The binder, an antibody Fv, covers a largely helical surface of a metal-binding protein from Moritella. Alanine, leucine and methionine side chains give this surface a nonpolar patch, while lysines, glutamates and small polar residues make up much of the rest. All structures and outcomes described here are computed, and none has been measured.

Target: MTESIHGREIVALLAAQSQGMKEAELLNLIGKQFPQDLFHTCKIKGMDKAQILANMMTKGRIVEKNSVLVAETSCGCKNK

Starting Fv: VH: EVQLVESGGGLIQPGGSLRLSCAASGLTFGVYLMSWVRQAPGKGLEWVSVIITPLQIYYADSVKGRFTISRDNSKNTLYLQMNSLRAEDTAVYYCARIHRGLDSWGQGTLVTVSS VL: DIQMTQSPSSLSASVGDRVTITCQASQDNIEFLNWYQQKPGKAPKLLIYDTSNLQTGVPSRFSGSGSGTDFTFTISSLQPEDIATYYCQQSNGNVSTFGQGTRLEIK

Predicted complex (target, then binder):
Amino acid sequence: MTESIHGREIVALLAAQSQGMKEAELLNLIGKQFPQDLFHTCKIKGMDKAQILANMMTKGRIVEKNSVLVAETSCGCKNK
Amino acid sequence: EVQLVESGGGLIQPGGSLRLSCAASGLTFGVYLMSWVRQAPGKGLEWVSVIITPLQIYYADSVKGRFTISRDNSKNTLYLQMNSLRAEDTAVYYCARIHRGLDSWGQGTLVTVSS
Amino acid sequence: DIQMTQSPSSLSASVGDRVTITCQASQDNIEFLNWYQQKPGKAPKLLIYDTSNLQTGVPSRFSGSGSGTDFTFTISSLQPEDIATYYCQQSNGNVSTFGQGTRLEIK
């Protein structure tokens, strides 16, 4: 429905890409997969796709390596 | 040991332009997010800008459209281009690294905007 | 924009006192809440990140707590070297706002 998508879904979407993705490509994929463009974390609501990507990067769940974005599965962000 | 050193501050007339630099050492620059924070004399801290990626750049409303943050990872240098300067932009400008908060700060460079 | 209001704006206390500073957000939409110490003529120093985590090298007399819009910073036993201005900072992962600061003095 029009439900908000948790930022971990963005991390999971990227983790499925074996080689990571360039940022523009990732934003396009997020827009196609989640056209409602509404995202949240355990603490923040009402984010668009660019904002949730920035949040996940600031948390260290998504990092830049070799000019692509990759998911960082060792981050301690859990359960809320 | 992370070290951040700002430079490029000085006295400028209203309407002028100035570019600040922040030289970083003790870190691989492309791995960390960077921010500018300013403090007017005798006043509190004001967040100015952050660069997360070349596509993910954010500004405080007070500087949006006038200031541009950028970085050159090959030189380990962060920049703040300040255009259309106003008296209220007078402040010490700090660069800082984001790693669980603003965990490393430079010592600041003073920008004075005065006729 | 989320505004952060610190209380009190200034405070005098004696060595050994328990000091409490609060920070209140205008909206309940905060990802990170951090606390900084700034001594005169120096750059700010991160003390506490993400509400309650003590930064490496920071004495254990400093602590933080809170949730939603209400956050608290505590010095359990004030020391002479704790004379400083203290700031809270909220962030949503991209934009950020500081509180106006709390100036702490020793009586």

Residues are numbered sequentially along each chain, not by an antibody numbering scheme. In the starting model, the heavy chain meets target Glu23, Ala24, Ala54, Met57 and Thr58, mainly through CDR-H2. The light chain meets target Thr41, Lys43, Ile44, Lys45, Asn55, Thr58 and Lys59. Each mutant is made from and compared with the current lead, initially the starting Fv.

## Light-chain Asp28Phe

Light-chain Asp28Phe, compared with the current lead, produces looser predicted binding. Both side chains at this CDR-L1 position only graze target Lys43, though removing a negative charge near that lysine may be unfavorable. Neighboring light-chain Asn29 loses its hydrogen bond to the target Lys45 backbone, and heavy-chain Leu55 leaves target Ala24. New heavy-chain polar contacts with target Ala50 and Glu64 apparently do not compensate, and the swap is dropped.

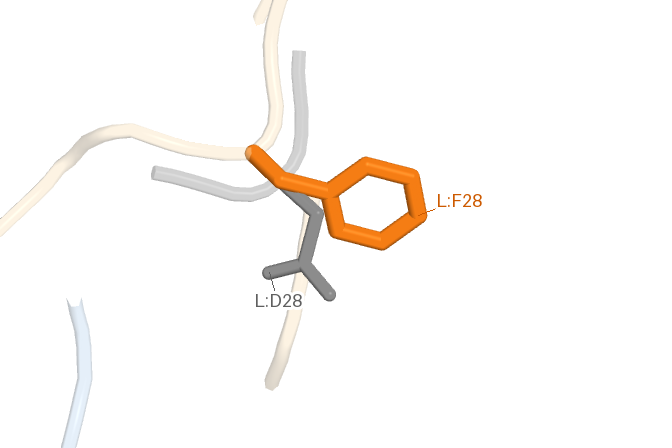
Light-chain Asp28Phe, with the old side chain gray and the new one orange; target residues, blue in close-ups, are too distant to appear here. Only one of the repeated predictions is pictured each time, with dashes for its possible hydrogen bonds; some don't hold up in repeat predictions, and the text doesn't count them.

## Heavy-chain Ile52Met

For the heavy-chain Ile52Met mutant, the interface is predicted to bind far worse. The CDR-H2 isoleucine rests against target Ala54 and Met57, whereas the mutant cannot be placed reliably. Methionine is also nonpolar, so the compact, branched shape of isoleucine probably matters. Isoleucine stays.

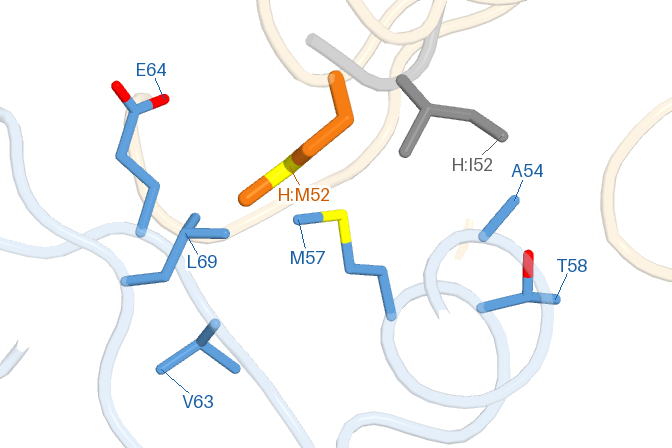
Heavy-chain Ile52Met among target residues including Ala54, Met57 and Thr58.

## Light-chain Glu31Tyr

Light-chain Glu31Tyr receives a computed call of far worse. This CDR-L1 glutamate hydrogen-bonds to target Thr41 and Asn55, lies against Ile44 and forms a salt bridge with Lys59. The mutant has no dependable binding geometry, plausibly because a bulky, neutral ring cannot reproduce that network, and it is discarded.

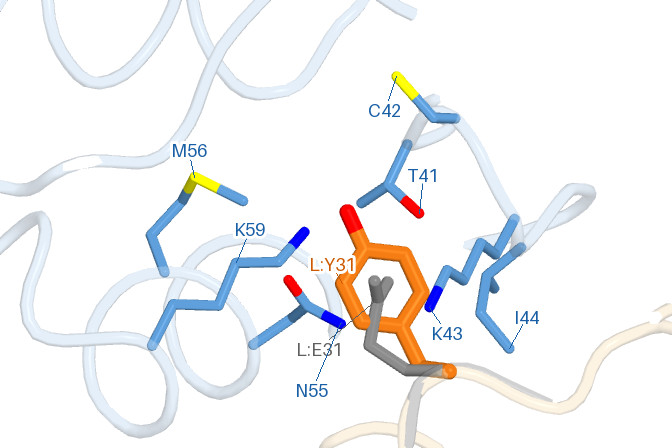
Light-chain Glu31Tyr superimposed on the lead's pose, near target Thr41, Ile44, Asn55 and Lys59.

## Light-chain Glu31Thr

Predicted affinity following light-chain Glu31Thr turns out much lower, and the model settles on no clear placement. Threonine can form hydrogen bonds, but it is probably too short to span target Thr41 and Asn55, and it offers target Lys59 no charge. Glutamate is retained.

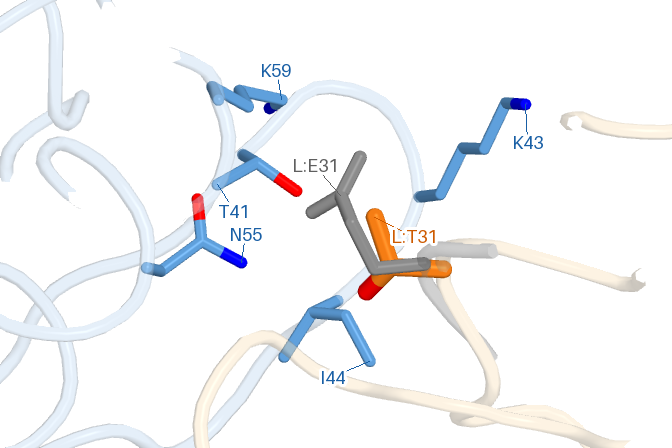
Light-chain Glu31Thr superimposed on the lead's pose, near target Thr41, Asn55 and Lys59.

## Light-chain Gly93Arg

Light-chain Gly93Arg produces looser modelled binding than the current lead. The CDR-L3 glycine bonds through its backbone to target Thr58, while arginine instead reaches target Ile44 and the Lys45 backbone. Light-chain Asn29 and Asn92 also lose their hydrogen bonds to the target, suggesting that the large side chain disturbs more than it adds. The swap is not kept.

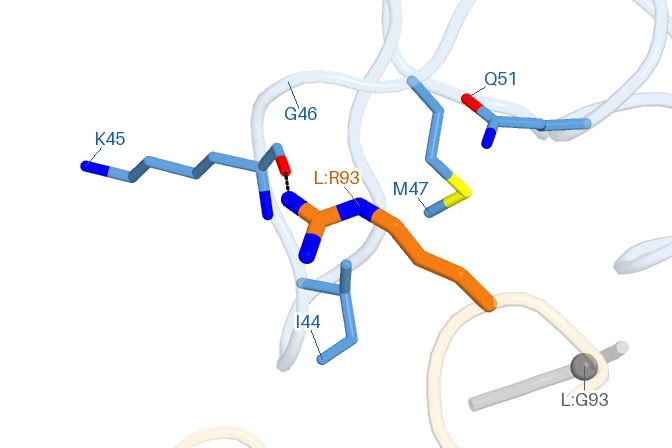
Light-chain Gly93Arg near target Ile44, Lys45 and Met47, with the old binder superimposed on the new pose.

## Heavy-chain Leu33Ser

The heavy-chain Leu33Ser mutant is expected to bind worse. The CDR-H1 leucine leans on target Thr58, and with serine the complex becomes uncertain. A small polar side chain presumably gives up useful nonpolar contact, and leucine stays.

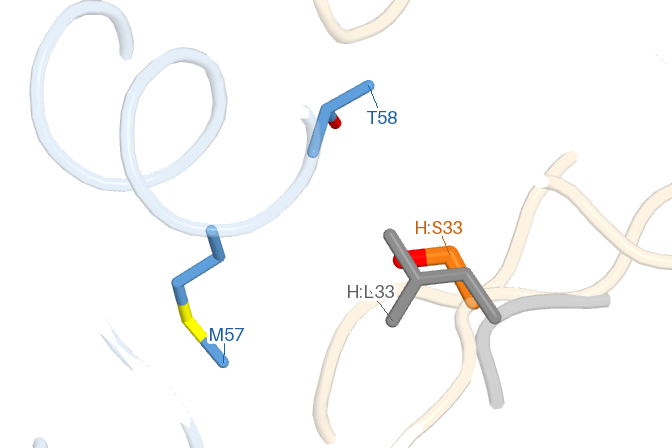
Heavy-chain Leu33Ser beside target Met57 and Thr58.

## Heavy-chain Ile52Val + Leu55Gly + Tyr58Ser + light-chain Glu31Asp

For heavy-chain Ile52Val + Leu55Gly + Tyr58Ser + light-chain Glu31Asp, the computed call is far worse. The heavy-chain swaps trim CDR-H2 side chains facing target Glu23, Ala24, Ala54 and Met57, while the light-chain swap shortens the partner of target Lys59. No reliable complex emerges, the loss cannot be assigned to any one swap, and none is kept.

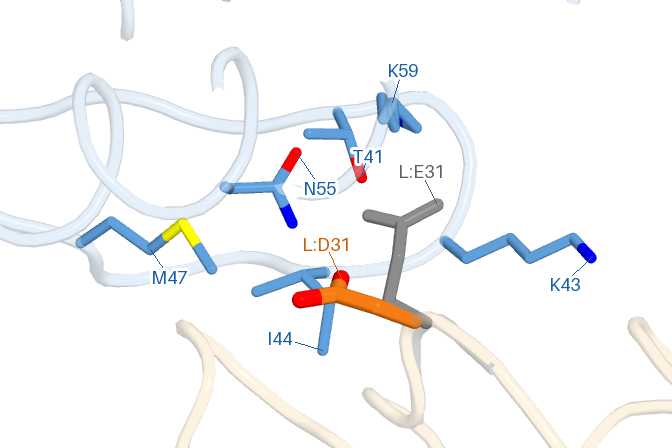
Light-chain Glu31Asp superimposed on the lead's pose, near target Thr41, Asn55 and Lys59.

## Light-chain Asn94Gln

Predicted affinity following light-chain Asn94Gln turns out higher. The CDR-L3 asparagine only brushes target Gln51 and Ala54. Glutamine, one methylene longer, settles against both and hydrogen-bonds to the target Gln51 backbone. The added reach seems to outweigh a lost bond between light-chain Asn29 and target Lys45. This mutant becomes the current lead.

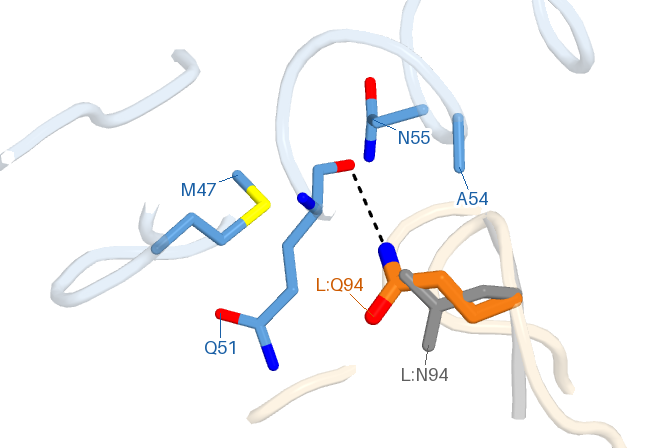
Light-chain Asn94Gln beside target Met47, Gln51, Ala54 and Asn55.

## Heavy-chain Phe29Val + Tyr32Gly + light-chain Glu31Gln + Gly93Lys

Heavy-chain Phe29Val + Tyr32Gly + light-chain Glu31Gln + Gly93Lys produces much looser predicted binding. CDR-H1 loses aromatic rings beside target Lys65 and Glu64. The light chain loses the charge paired with target Lys59 and the glycine bonded to target Thr58. Any of these could contribute, but the mutant's placement is too uncertain to say, and the set is discarded.

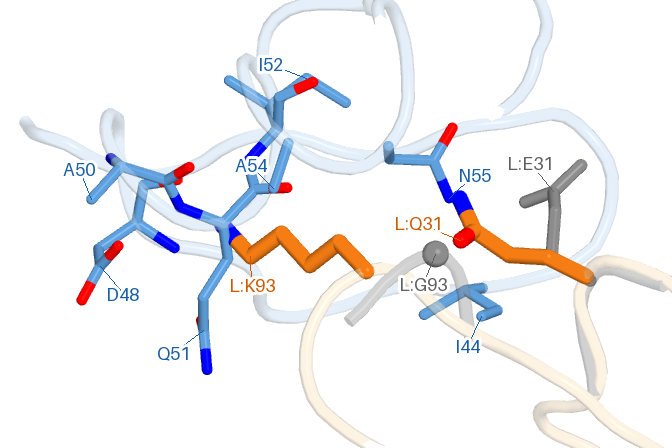
Light-chain Glu31Gln + Gly93Lys superimposed on the lead's pose, near target Ile44, Gln51, Ala54 and Asn55.

## Heavy-chain Phe29Leu + Pro54Arg + Tyr58Glu + light-chain Asp50Asn

With heavy-chain Phe29Leu + Pro54Arg + Tyr58Glu + light-chain Asp50Asn, the interface is predicted to bind far worse. The swaps remove the ring against target Lys65, put charges into CDR-H2 and neutralize the CDR-L2 aspartate that pairs with target Lys43. No trustworthy geometry results, and the effects cannot be separated. The lead is unchanged.

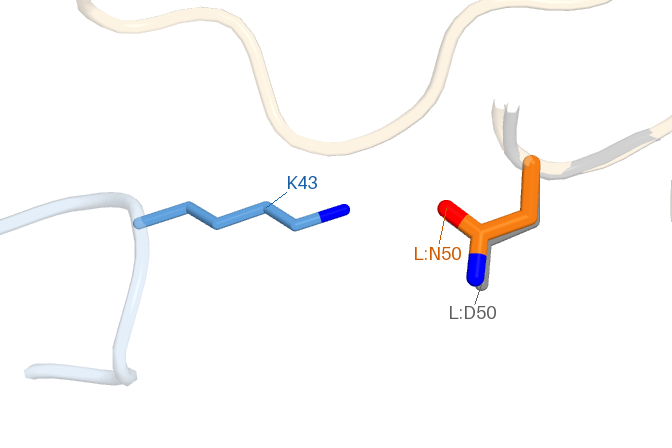
Light-chain Asp50Asn superimposed on the lead's pose, near target Lys43.

## Light-chain Glu31Asn

Light-chain Glu31Asn draws a computed call of far worse. In the current lead, the glutamate bonds to target Thr41, Asn55 and Lys59 and, through its backbone, to Lys43. Asparagine is shorter and neutral, and yields no well-defined complex. Polarity alone appears insufficient, and glutamate stays.

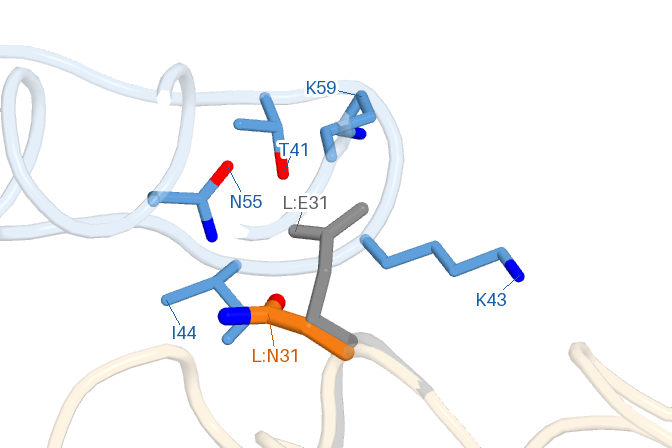
Light-chain Glu31Asn superimposed on the lead's pose, near target Thr41, Lys43, Asn55 and Lys59.

## Heavy-chain Leu33Asp

Modelled affinity following heavy-chain Leu33Asp turns out much lower. The leucine now lies against target Met57, and the mutant cannot be positioned with confidence. Stripping water from a carboxylate beside methionine is likely costly, which would explain a larger penalty than serine incurs. The swap is dropped.

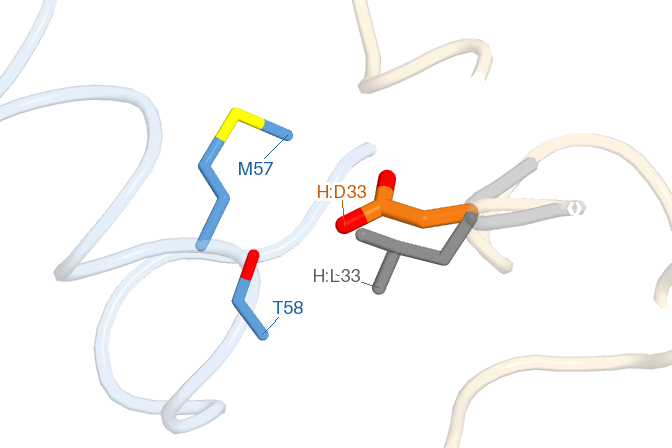
Heavy-chain Leu33Asp superimposed on the lead's pose, near target Met57 and Thr58.

## Heavy-chain Gln56Leu

Heavy-chain Gln56Leu, compared with the current lead, produces much tighter predicted binding. The CDR-H2 glutamine hydrogen-bonds to target Glu23 and the Ala50 backbone. Leucine gives up those bonds and nestles against target Ala50, Leu53 and Ala54. Covering this nonpolar patch is probably worth more than hydrogen bonds that water can also supply. The mutant becomes the current lead.

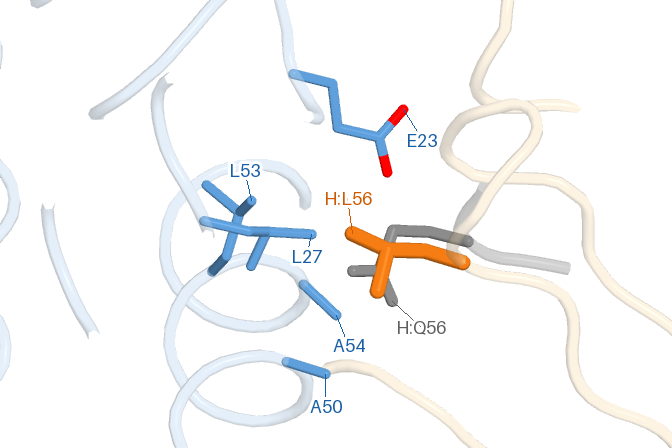
Heavy-chain Gln56Leu beside target Glu23, Leu27, Ala50, Leu53 and Ala54.

## Heavy-chain Thr53Ser + Arg100Gly + light-chain Phe32Leu + Ser52Asp

For heavy-chain Thr53Ser + Arg100Gly + light-chain Phe32Leu + Ser52Asp, the interface is predicted to bind better. Heavy-chain Ser53 preserves the hydrogen bond to target Glu23 and the contact with Met57, while heavy-chain position 100 has no consistent target contact in either form. Light-chain Leu32 stays against target Lys59 but leaves Thr58, light-chain Asp52 skims target Lys80, and light-chain Glu31 leaves target Ile44.

These contacts do not explain the gain. A more negative binder may suit the lysine-rich surface, but no swap is tested alone. All four are carried forward.

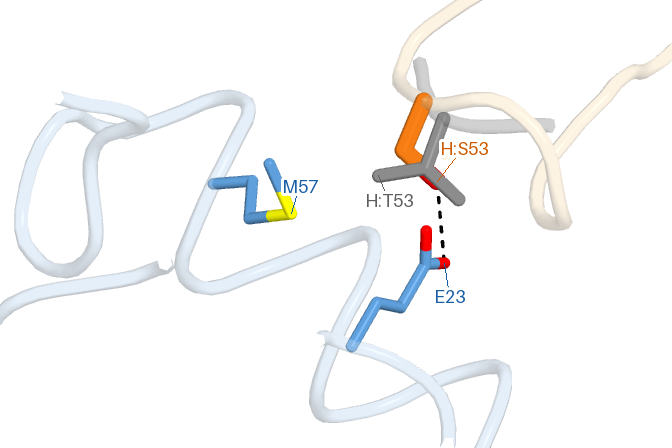
Heavy-chain Thr53Ser beside target Glu23 and Met57.

## Light-chain Glu31Asp

For light-chain Glu31Asp alone, the computed call is far worse. Aspartate keeps the salt bridge to target Lys59 and the bond to Asn55, and touches Ile44, but the bonds to target Thr41 and Lys43 disappear. Heavy-chain Phe29 also leaves target Lys65. Length thus appears to matter even when charge is conserved, and glutamate is retained.

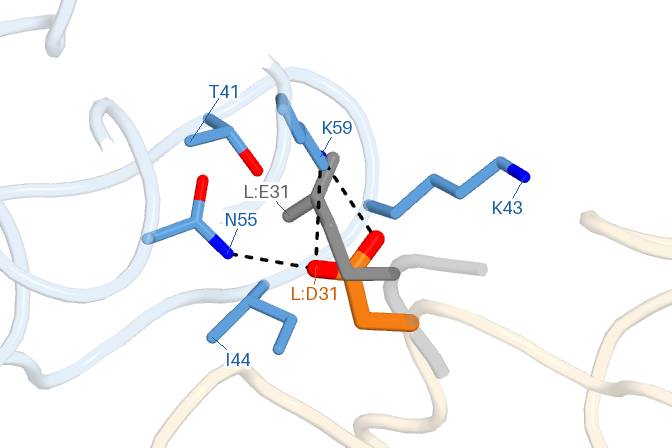
Light-chain Glu31Asp beside target Thr41, Lys43, Ile44, Asn55 and Lys59.

## Heavy-chain Phe29Leu + Leu33Ile + Leu56Lys + light-chain Asp28Asn

Predicted affinity following heavy-chain Phe29Leu + Leu33Ile + Leu56Lys + light-chain Asp28Asn turns out lower. Heavy-chain Lys56 still covers the nonpolar patch and adds a salt bridge to target Glu23, but heavy-chain Leu29 lacks the ring's contacts with target Glu64 and Lys65. The other swapped positions touch the target marginally at most. Packing elsewhere against target Met57, Lys59 and Glu64 also recedes, and together these losses may outweigh the new ion pair. The set is dropped.

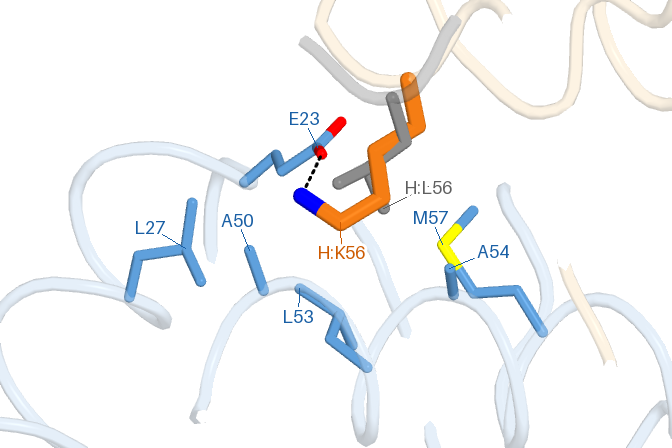
Heavy-chain Leu56Lys beside target Glu23, Ala50, Leu53 and Ala54.

## Heavy-chain Ile52Tyr

Heavy-chain Ile52Tyr produces much looser modelled binding than the current lead. Tyrosine keeps contact with target Ala54 and hydrogen-bonds to Thr58, but leaves Met57. Although some packing is gained elsewhere, heavy-chain Ser53 and Tyr58 lose theirs, and light-chain Asn92 loses its backbone bond to target Asn55. As with methionine, a poorer shape match is the likely cause. Isoleucine stays.

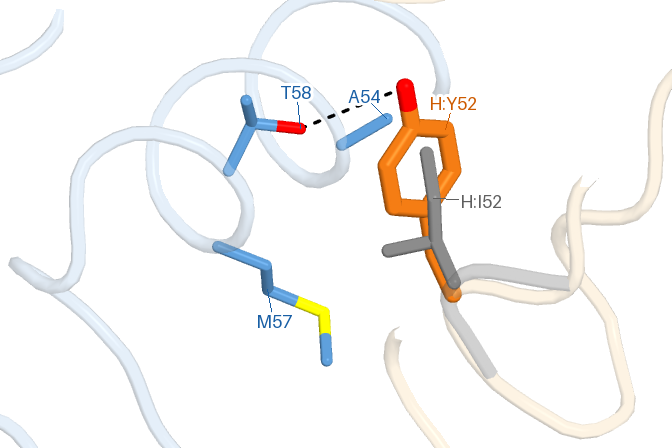
Heavy-chain Ile52Tyr beside target Ala54, Met57 and Thr58.

## Heavy-chain Phe29Trp + Ser53Thr + Leu56Tyr + light-chain Asp50Pro

The heavy-chain Phe29Trp + Ser53Thr + Leu56Tyr + light-chain Asp50Pro mutant is expected to bind far worse. Larger side chains face target Glu64, Lys65 and the nonpolar patch, while proline removes the carboxylate paired with target Lys43 and Lys78. Since earlier leads tolerate the threonine, crowding or lost charge seems the likelier cause, though no reliable structure confirms either. None of the swaps is kept.

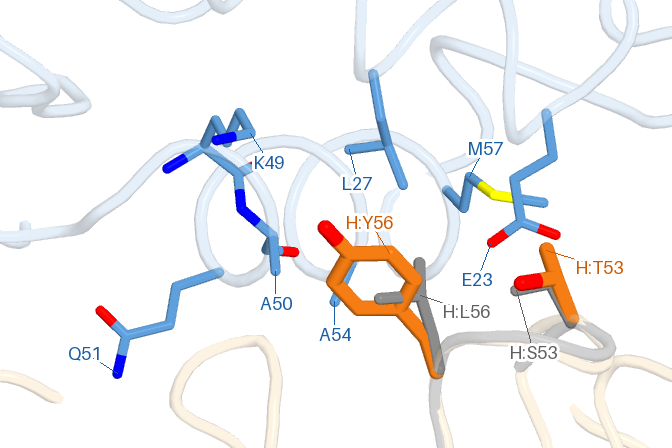
Heavy-chain Leu56Tyr + Ser53Thr superimposed on the lead's pose, near target Glu23, Ala50, Ala54 and Met57.

## Final design and target preferences

The best design carries heavy-chain Thr53Ser + Gln56Leu + Arg100Gly and light-chain Phe32Leu + Ser52Asp + Asn94Gln. It has a confidently modelled interface and is predicted to bind far better than the starting Fv.

Final Fv: VH: EVQLVESGGGLIQPGGSLRLSCAASGLTFGVYLMSWVRQAPGKGLEWVSVIISPLLIYYADSVKGRFTISRDNSKNTLYLQMNSLRAEDTAVYYCARIHGGLDSWGQGTLVTVSS VL: DIQMTQSPSSLSASVGDRVTITCQASQDNIELLNWYQQKPGKAPKLLIYDTDNLQTGVPSRFSGSGSGTDFTFTISSLQPEDIATYYCQQSNGQVSTFGQGTRLEIK

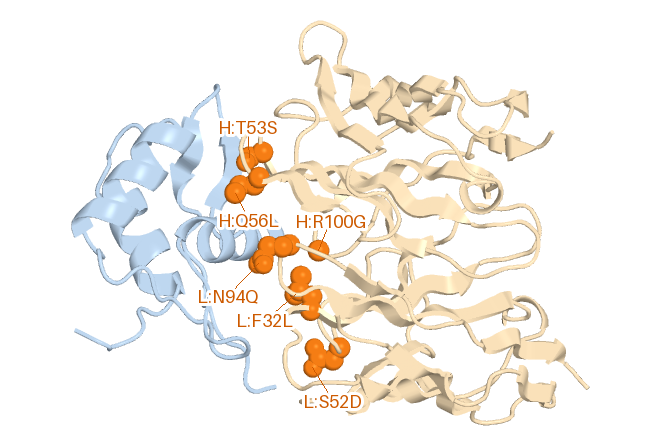
The final complex, with the target pale blue, the binder pale orange and side chains that differ from the start as orange spheres.

The predictions favor branched aliphatic side chains over target Ala50, Leu53, Ala54 and Met57, supplied by heavy-chain Ile52 and Leu56, with a nonpolar residue nearby at heavy-chain position 33. The favored design also has a small hydroxyl side chain at heavy-chain position 53 for target Glu23, and heavy-chain Phe29 against target Glu64 and Lys65, though both positions vary only in combinations.

In the light chain, the predictions favor Glu31, whose length and charge appear to suit target Thr41, Asn55 and Lys59, along with Gly93 for a backbone bond to target Thr58 and Gln94 to reach target Gln51. Light-chain Asp50 pairs with target Lys43 and Lys78, although its contribution is not isolated. The swaps to avoid are those that replace light-chain Glu31, lengthen or enlarge heavy-chain Ile52, make heavy-chain position 33 polar or acidic, or put a long basic side chain at light-chain position 93.